# Side-chain requirements of a nanobody against a bacterial regulator of ribonuclease activity B domain-containing protein

A surface that mixes nonpolar and charged groups poses a chemical problem: covering it releases water from the former but deprives the latter of their hydration. The site studied here, on a bacterial regulator of ribonuclease activity B domain-containing protein, was of this kind, with methionines and aromatic residues among aspartates and arginines across helices, strands and loops. All structures and binding effects described here were computed, and none was measured in a laboratory.

Target sequence: MKKIASLLVGLVLAATSVGQTAPPISKSQLQSMFDSMRRDAPWNVDGPLLWGYFFTNKTPEPLRRAGEQLEVMGYRVVDLSERADAAASARWWLHVEKIETHTVESLHARNQELHALASKMSLNSYDGMDVGPVP

Starting nanobody (VHH) sequence: DVQLVESGGGLVQAGGSLRLSCAASGFTRSDPAMYWGRQAPGKGREWVSGISRLSDYIAYASSVKGRFTISRDNAKNTLYLQMNNLKPEDTALYYCARFFFSSSDIFDYWGQGTQVTVSS

In silico complex, binder last:
């Protein structure tokens, strides 16, 4: 039996709007995420980690330009690829990453920054993050 | 819909070996950091091992270090746990998990698990 994390996500998913910009993950959800990682993750949540950030668009060219901008800002472009099984507005995905240390507050601010970048560059969304240990 | 499906568990004598697999399917766009956990009857969940996206960082719980080996094959979207020199205290439901957080996807996916039973 699984399912523990599903309870934390349900409210936010219900707020997703019609293909414009989804709101960033709330600060309270980020707090829950950090609490979960402190409990379960095999790494030091308060230290340097490899953070991944994801952007989506219906076509790849705006994502390619965003990737170039993000590289200037110190991110590494990991992948720009088509997700054939995704909705048309999220058909293409840009994955960037950066080694950094976050608190709930700094990650919330980072998500607001990246959401704003997506809007400025006319991307369909900034949508998602992952995290893992530093190489 | 993202699913994690573990396999490879079973009944094995102490000192034996098993290899667990975790197949990821559904809506995933990247090779996130993943880990193995386990839960013995009547006990809380225990972290076992974790592996970064590029397999360039690997960590083990002290109780399994030197006996278990985690690996992944990103082309197959599959996570592995090679378990050698198994002991009765390794008896547990083993599950894989990933951390991914978005506005549209479920966070902290856990598989249903595969049972490992080590007899003396």
């Amino acid at each position: 039996m699984k399912k523990i994390a599903s309870l934390l996500v349900g409210l936010v998913l219900a707020a997703t709007s019609v293909g414009q910009t989804a709101p960033p993950i709330s600060k309270s959800q980020l707090q829950s995420m950090f609490d979960s990682m402190r409990r379960d993750a095999p790494w030091n949540v308060d230290g340097p980690l490899l953070w991944g950030y994801f952007f989506t668009n219906k076509t790849p060219e705006p994502l390619r330009r965003a990737g170039e901008q993000l590289e200037v800002m110190g991110y590494r472009v990991v992948d720009l690829s088509e997700r054939a099984d995704a909705a048309a507005s999220a058909r293409w995905w840009l994955h960037v990453e950066k080694i950094e240390t976050h608190t709930v507050e700094s990650l919330h601010a980072r998500n607001q920054e990246l959401h704003a970048l997506a809007s400025k560059m006319s991307l369909n969304s900034y949508d998602g993050m992952d995290v893992g240990p530093v190489p | 819909d993202v699913q994690l499906v573990e396999s490879g568990g079973g009944l094995v004598q102490a000192g034996g070996s098993l290899r667990l697999s975790c197949a990821a399917s559904g809506f995933t766009r990247s090779d996130p950091a993943m880990y193995w956990g386990r839960q013995a009857p009547g006990k809380g969940r225990e972290w076992v091992s974790g592996i970064s996206r590029l397999s360039d960082y690997i960590a083990y719980a002290s109780s399994v270090k030197g006996r278990f080996t985690i690996s992944r094959d990103n082309a197959k979207n599959t996570l592995y746990l090679q378990m050698n020199n198994l002991k009765p205290e390794d008896t547990a439901l083993y599950y894989c998990a990933r951390f991914f957080f978005s506005s549209s996807d479920i966070f902290d996916y856990w598989g249903q698990g595969t049972q490992v039973t080590v007899s003396s």

Residues were numbered sequentially along each chain, rather than by an antibody scheme. Each variant was built on and compared with the template, the best design up to that point.

## 1. S30L and F99E

In the nanobody's third complementarity-determining region (CDR3), F99 lay against target M37, A41 and W43, while S30 in CDR1 only grazed target R83. The S30L/F99E variant's predicted affinity fell below that of the template, which was retained. No reliable pose was obtained. Placing a carboxylate among nonpolar side chains was a plausible cause, although its effect could not be separated from that of S30L.

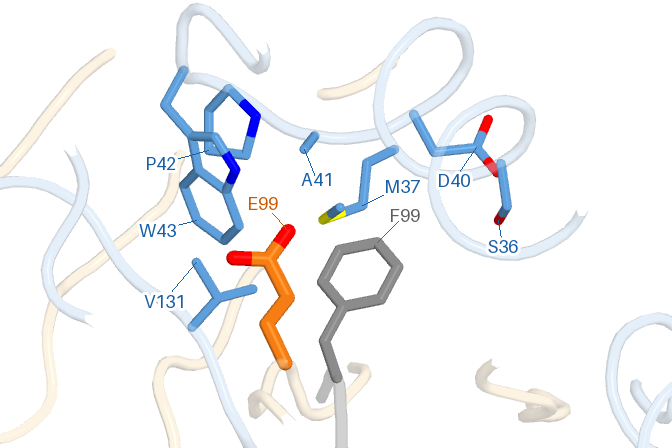
F99E laid onto the template's pose, with the old side chain in gray, the new one in orange and target residues, including M37, A41 and W43, in blue. These views use one predicted model apiece and draw its polar contacts as dashes; some don't hold up in repeat predictions, and the text doesn't count them.

## 2. F99W and F101Y

These replacements altered F99, beside target M37, A41 and W43, and F101, which touched target M33 and M129 and shared a backbone hydrogen bond with the latter. The variant showed better predicted binding and became the template. W99 kept the existing contacts, reached target P42 and formed a backbone hydrogen bond with target V131, while Y101 reproduced the interactions of phenylalanine. Aromatic rings appeared to suit this methionine-rich surface, but neither replacement could be credited alone.

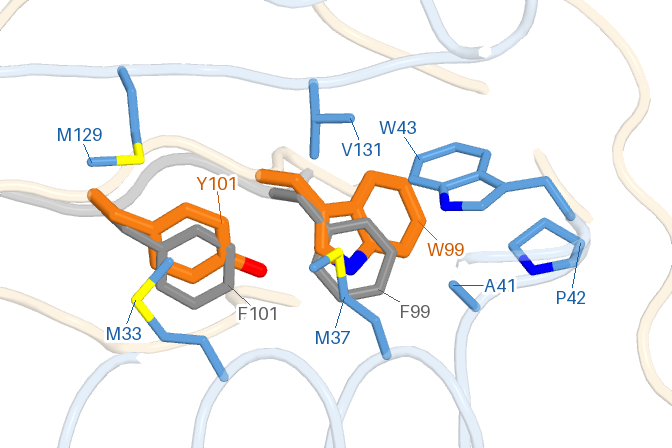
F99W and F101Y with target M33, M37, P42, W43, M129 and V131.

## 3. Y35K and L54I

Y35 in CDR1 formed a hydrogen bond to the backbone of target V131, whereas L54 in CDR2 had no persistent partner. Relative to the template, Y35K with L54I made the modelled interaction much weaker, and both were discarded. The variant could not be placed confidently. The likelier cause was Y35K, which exchanged a rigid, hydrogen-bonding ring for a flexible cation that would be costly to bury.

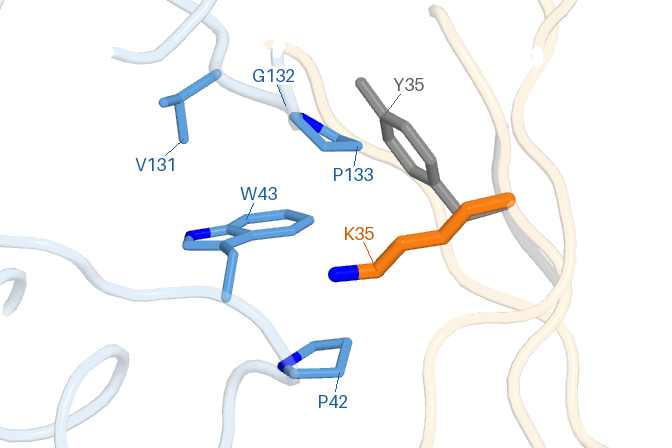
Y35K laid onto the template's pose, near target W43, V131, G132 and P133.

## 4. S102K and D108K

Lysines replaced two CDR3 residues: S102, in marginal contact with target I25, D127 and G128, and D108, hydrogen-bonded to target S36. This variant was expected to bind far more weakly than the template and was set aside. Its binding geometry remained uncertain. Nearby target aspartates did not suffice to make the added positive charge favorable; loss of the S36 bond or crowding at position 102 may have outweighed any attraction.

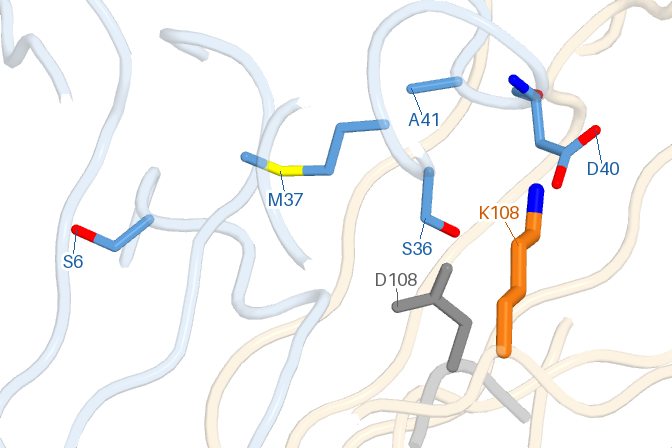
D108K with target S36, M37, D40 and A41.

## 5. F100R and Y101R

Arginines replaced adjacent CDR3 rings. F100 had rested on target F54, G128, M129 and D130, and Y101 on target M33 and M129. The pair greatly weakened predicted binding and was not kept. No dependable structure emerged, but the loss was consistent with a need for uncharged rings here, since guanidinium groups give up their water reluctantly.

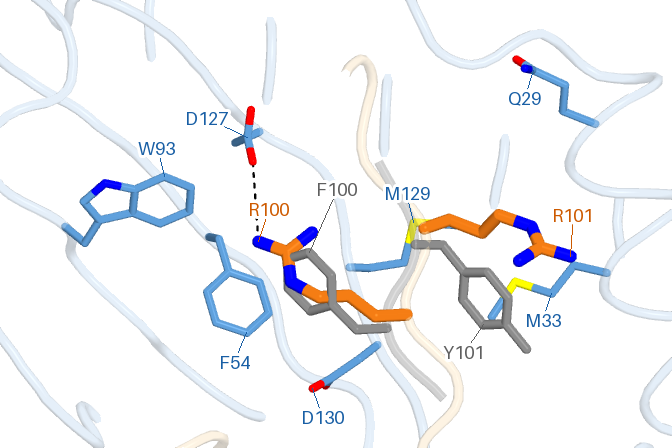
F100R and Y101R with target M33, F54, M129 and D130.

## 6. R53Q and D56E

In CDR2, R53 formed a salt bridge with target D79 and a hydrogen bond with target S81, while lying against the similarly charged target R83. D56 had no stable contact. Computed affinity went down with R53Q and D56E, so the template stood. In the absence of a reliable pose, one interpretation was that glutamine surrendered the salt bridge without supplying a compensating contact, though D56E may also have contributed.

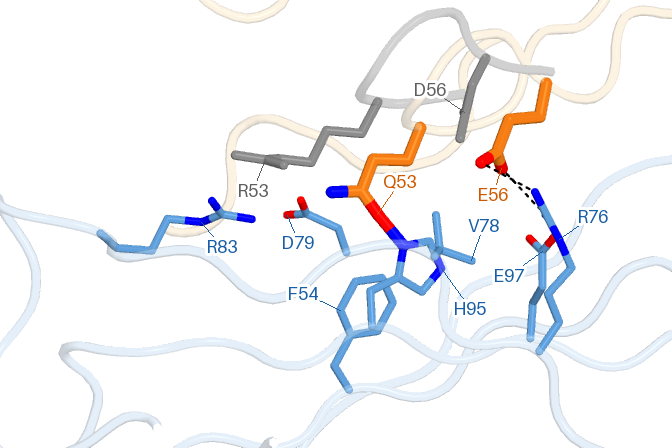
R53Q and D56E with target R76, V78, D79 and R83.

## 7. I106T

This single replacement concerned I106 in CDR3, which leaned on Q29 and M33 of a target helix. The variant's affinity was predicted to sink far below the template's, and isoleucine was retained. Although the new contacts were uncertain, the loss belonged to this position alone. Threonine is branched like isoleucine but smaller and polar, so it probably covered the target methionine less well.

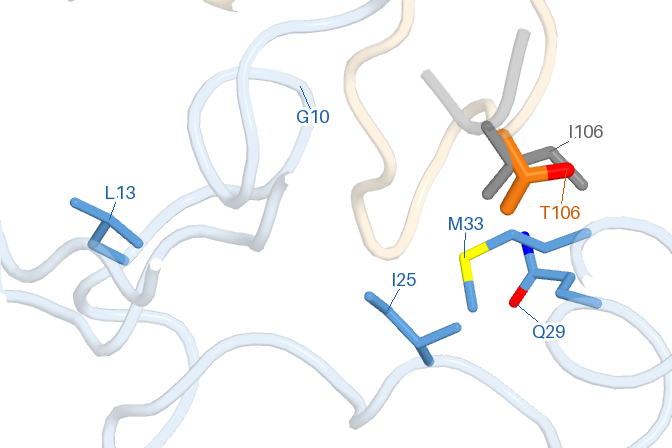
I106T with target I25, Q29 and M33.

## 8. D31E and I106M

I106, the neighbor of target Q29 and M33, was next replaced together with D31 in CDR1, which formed a salt bridge with target R83. The variant showed essentially unchanged predicted binding and was not adopted. M106 kept both neighbors and also reached target I25, whereas E31 held no lasting contact. Methionine seemed an acceptable nonpolar substitute, although a gain there could have masked a loss at position 31.

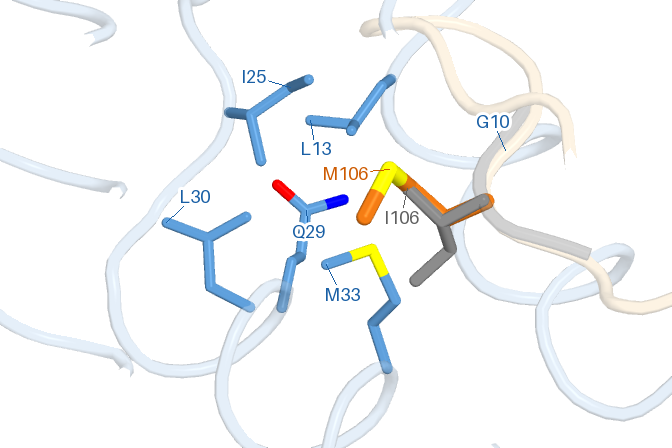
I106M with target I25, Q29, L30 and M33.

## 9. F100M

Methionine replaced F100, whose ring covered target F54 and the strand from G128 to D130. Relative to the template, F100M made the predicted interaction much weaker, and it was rejected. No trustworthy pose was available. Because methionine is also nonpolar, hydrophobicity alone appeared insufficient; the flat, rigid shape of the ring probably mattered.

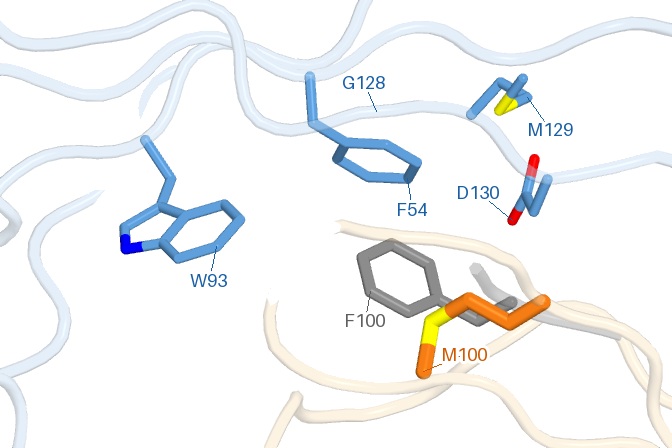
F100M with target F54, W93, G128, M129 and D130.

## 10. Y101R and F107L

In the template's CDR3, Y101 contacted target M33 and M129, and F107 touched target L7. The Y101R/F107L variant was expected to bind much less tightly, and neither replacement was carried forward. It too lacked a well-defined pose. Both variants containing Y101R had thus fared badly, suggesting that a charge was unwelcome between the methionines, though this replacement was never examined alone.

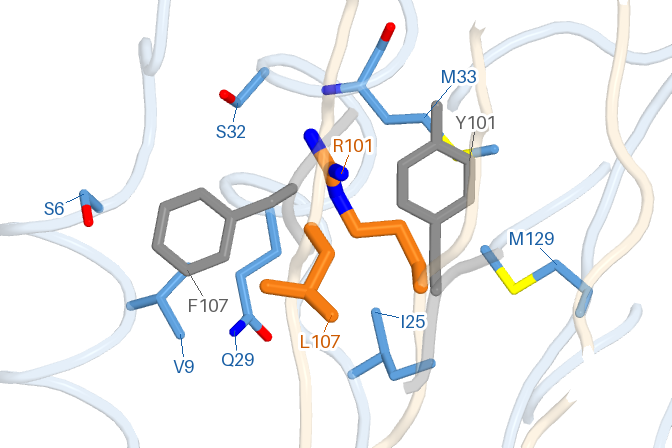
Y101R and F107L with target Q29, S32, M33 and M129.

## 11. W99F and S102T

W99, in contact with target M37, A41, P42 and W43, reverted to phenylalanine, and threonine replaced S102, which skirted target I25, D127 and G128. Together they improved predicted binding, giving a new template. F99 lost the P42 contact but kept the backbone bond to target V131, which therefore did not require tryptophan. T102 remained peripheral. Elsewhere, binder S30 gained a hydrogen bond to target D85, and binder F100 lost contact with target G128. These changes did not clearly explain the gain.

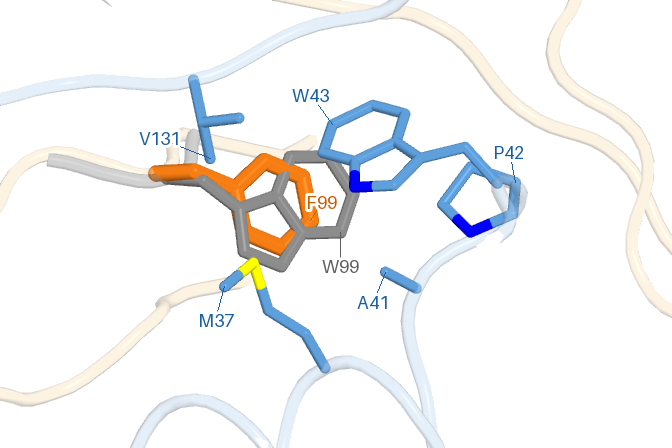
W99F with target M37, A41, P42, W43 and V131.

## 12. R53Y

Tyrosine replaced R53, which still bonded to target D79 and S81 while lying against target R83. Computed affinity rose sharply, and the R53Y variant became the template. The pose shifted, and Y53 settled on target V78 and D79. Binder P32 and the backbone of A33 engaged target D130, and binder Y35 met target W43. In exchange, binder S30, R45 and W47 lost interactions with target D85, D40 and P133, respectively.

Relief of repulsion between the arginines may have helped, but the glutamine variant had also removed that charge and fared worse. The ring's nonpolar contact and the accompanying repositioning offered a more consistent explanation.

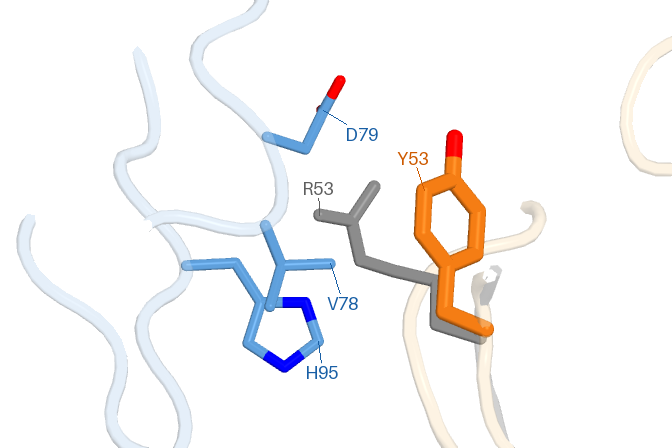
R53Y with target V78, D79 and H95, the previous binder laid onto the new pose.

## 13. P32T and F107T

P32 in CDR1 now rested on target D130, while F107 no longer had a steady partner. The P32T/F107T variant's predicted affinity rose above the template's, and both replacements were carried forward. T32 kept the D130 contact, and T107 remained unengaged. Binder D31 gained hydrogen bonds to target H95 and binder S103 reached target I25, although Y53 drew away from target D79. Removing proline may have let CDR1 adjust, but a contribution from F107T could not be excluded.

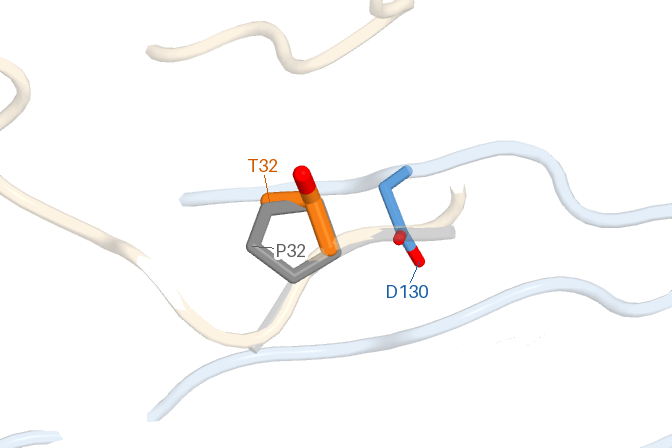
P32T with target D130.

## 14. S52N and S103P

S52 in CDR2 lightly touched target L50, E97 and P133. S103 in CDR3 lay on target P24 and I25, bonding through its backbone to target Q29 and D127 and through its hydroxyl to D127. The variant was expected to bind about as tightly as the template, which was kept. N52 contacted target L50 and hydrogen-bonded to E97, and binder R29 gained a salt bridge with target D127. P103, having neither an amide hydrogen nor a hydroxyl, lost the bonds to D127. Gains and losses may have cancelled.

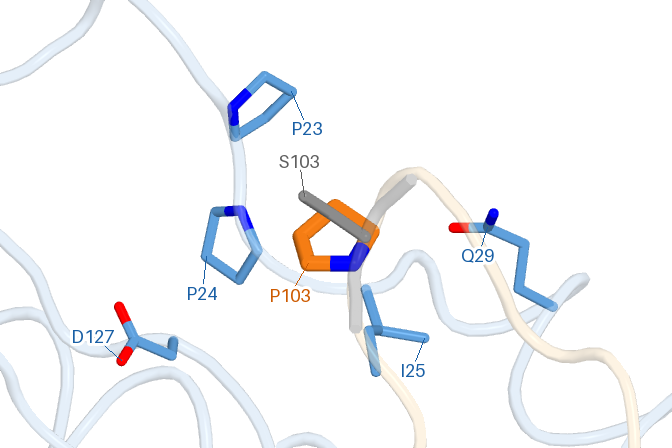
S103P with target P24, I25, Q29 and D127.

## 15. T32H and I106H

Histidines replaced T32, next to target D130, and I106, next to target Q29 and M33. Relative to the template, they made the modelled interaction weaker and were dropped. H32 preserved its contact, but H106 retained only Q29, and binder S103 lost interactions with target P24 and Q29. Uncovering target M33 was a plausible cause, in keeping with the threonine and methionine variants at position 106, although T32H may have shared responsibility.

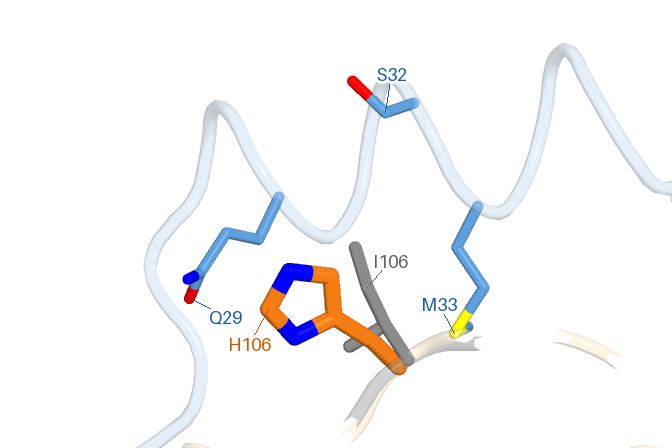
I106H with target Q29, S32 and M33.

## 16. T28W and A59V

Larger side chains replaced T28 in CDR1, which just reached target W93, and A59 in CDR2, which brushed target P133 and V134. The variant was expected to bind with roughly the template's strength and was not adopted. W28 lay against W93 and V59 against P133, but binder D31 and Y35 lost hydrogen bonds to target H95 and W43, respectively. The added peripheral contact may have been offset by these losses.

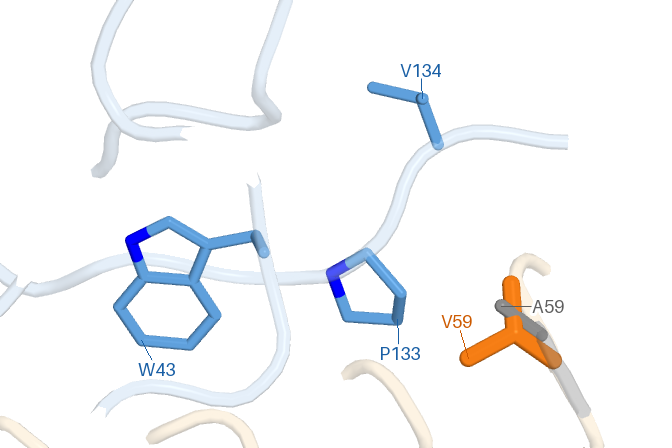
A59V with target W43, P133 and V134.

## The final design and the preferences of the site

The best design was variant 13, which carried P32T, R53Y, F101Y, S102T and F107T and was predicted to bind far better than the starting nanobody.

Final sequence: DVQLVESGGGLVQAGGSLRLSCAASGFTRSDTAMYWGRQAPGKGREWVSGISYLSDYIAYASSVKGRFTISRDNAKNTLYLQMNNLKPEDTALYYCARFFYTSSDITDYWGQGTQVTVSS

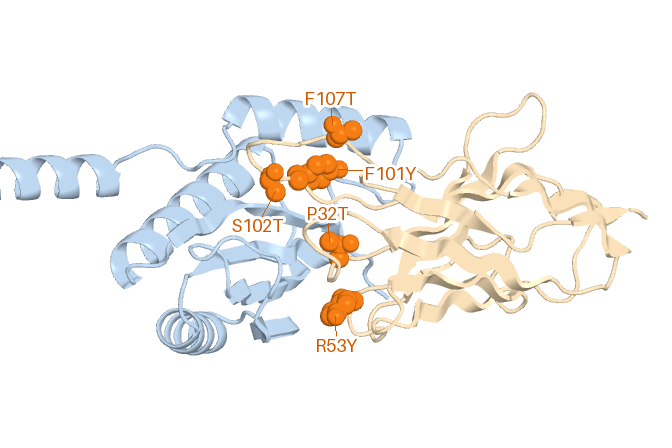
The final complex, with the target in pale blue, the binder in pale orange and the side chains that differ from the start as orange spheres.

The predictions favored an aromatic CDR3 segment at positions 99 to 101, with its backbone paired to the target strand at M129 and V131. Phenylalanine or tryptophan served at 99, and phenylalanine or tyrosine at 101, whereas even methionine could not stand in for F100. Position 106 called for a sizeable nonpolar side chain, isoleucine or perhaps methionine, over target M33. In CDR2, tyrosine at 53, against target V78, was strongly preferred to a salt-bridging arginine.

Paired replacements gave less direct support for keeping binder Y35 near target V131 and binder D108 near target S36. The predictions disfavored polar residues at 106 and variants that introduced charge at 35 or 99 to 101, or lysines at 102 and 108, while extra bulk at 28 and 59 brought no net benefit. Overall, they favored a binder that laid uncharged, well-fitting side chains over the target's methionines and aromatic rings while preserving the surrounding hydrogen bonds.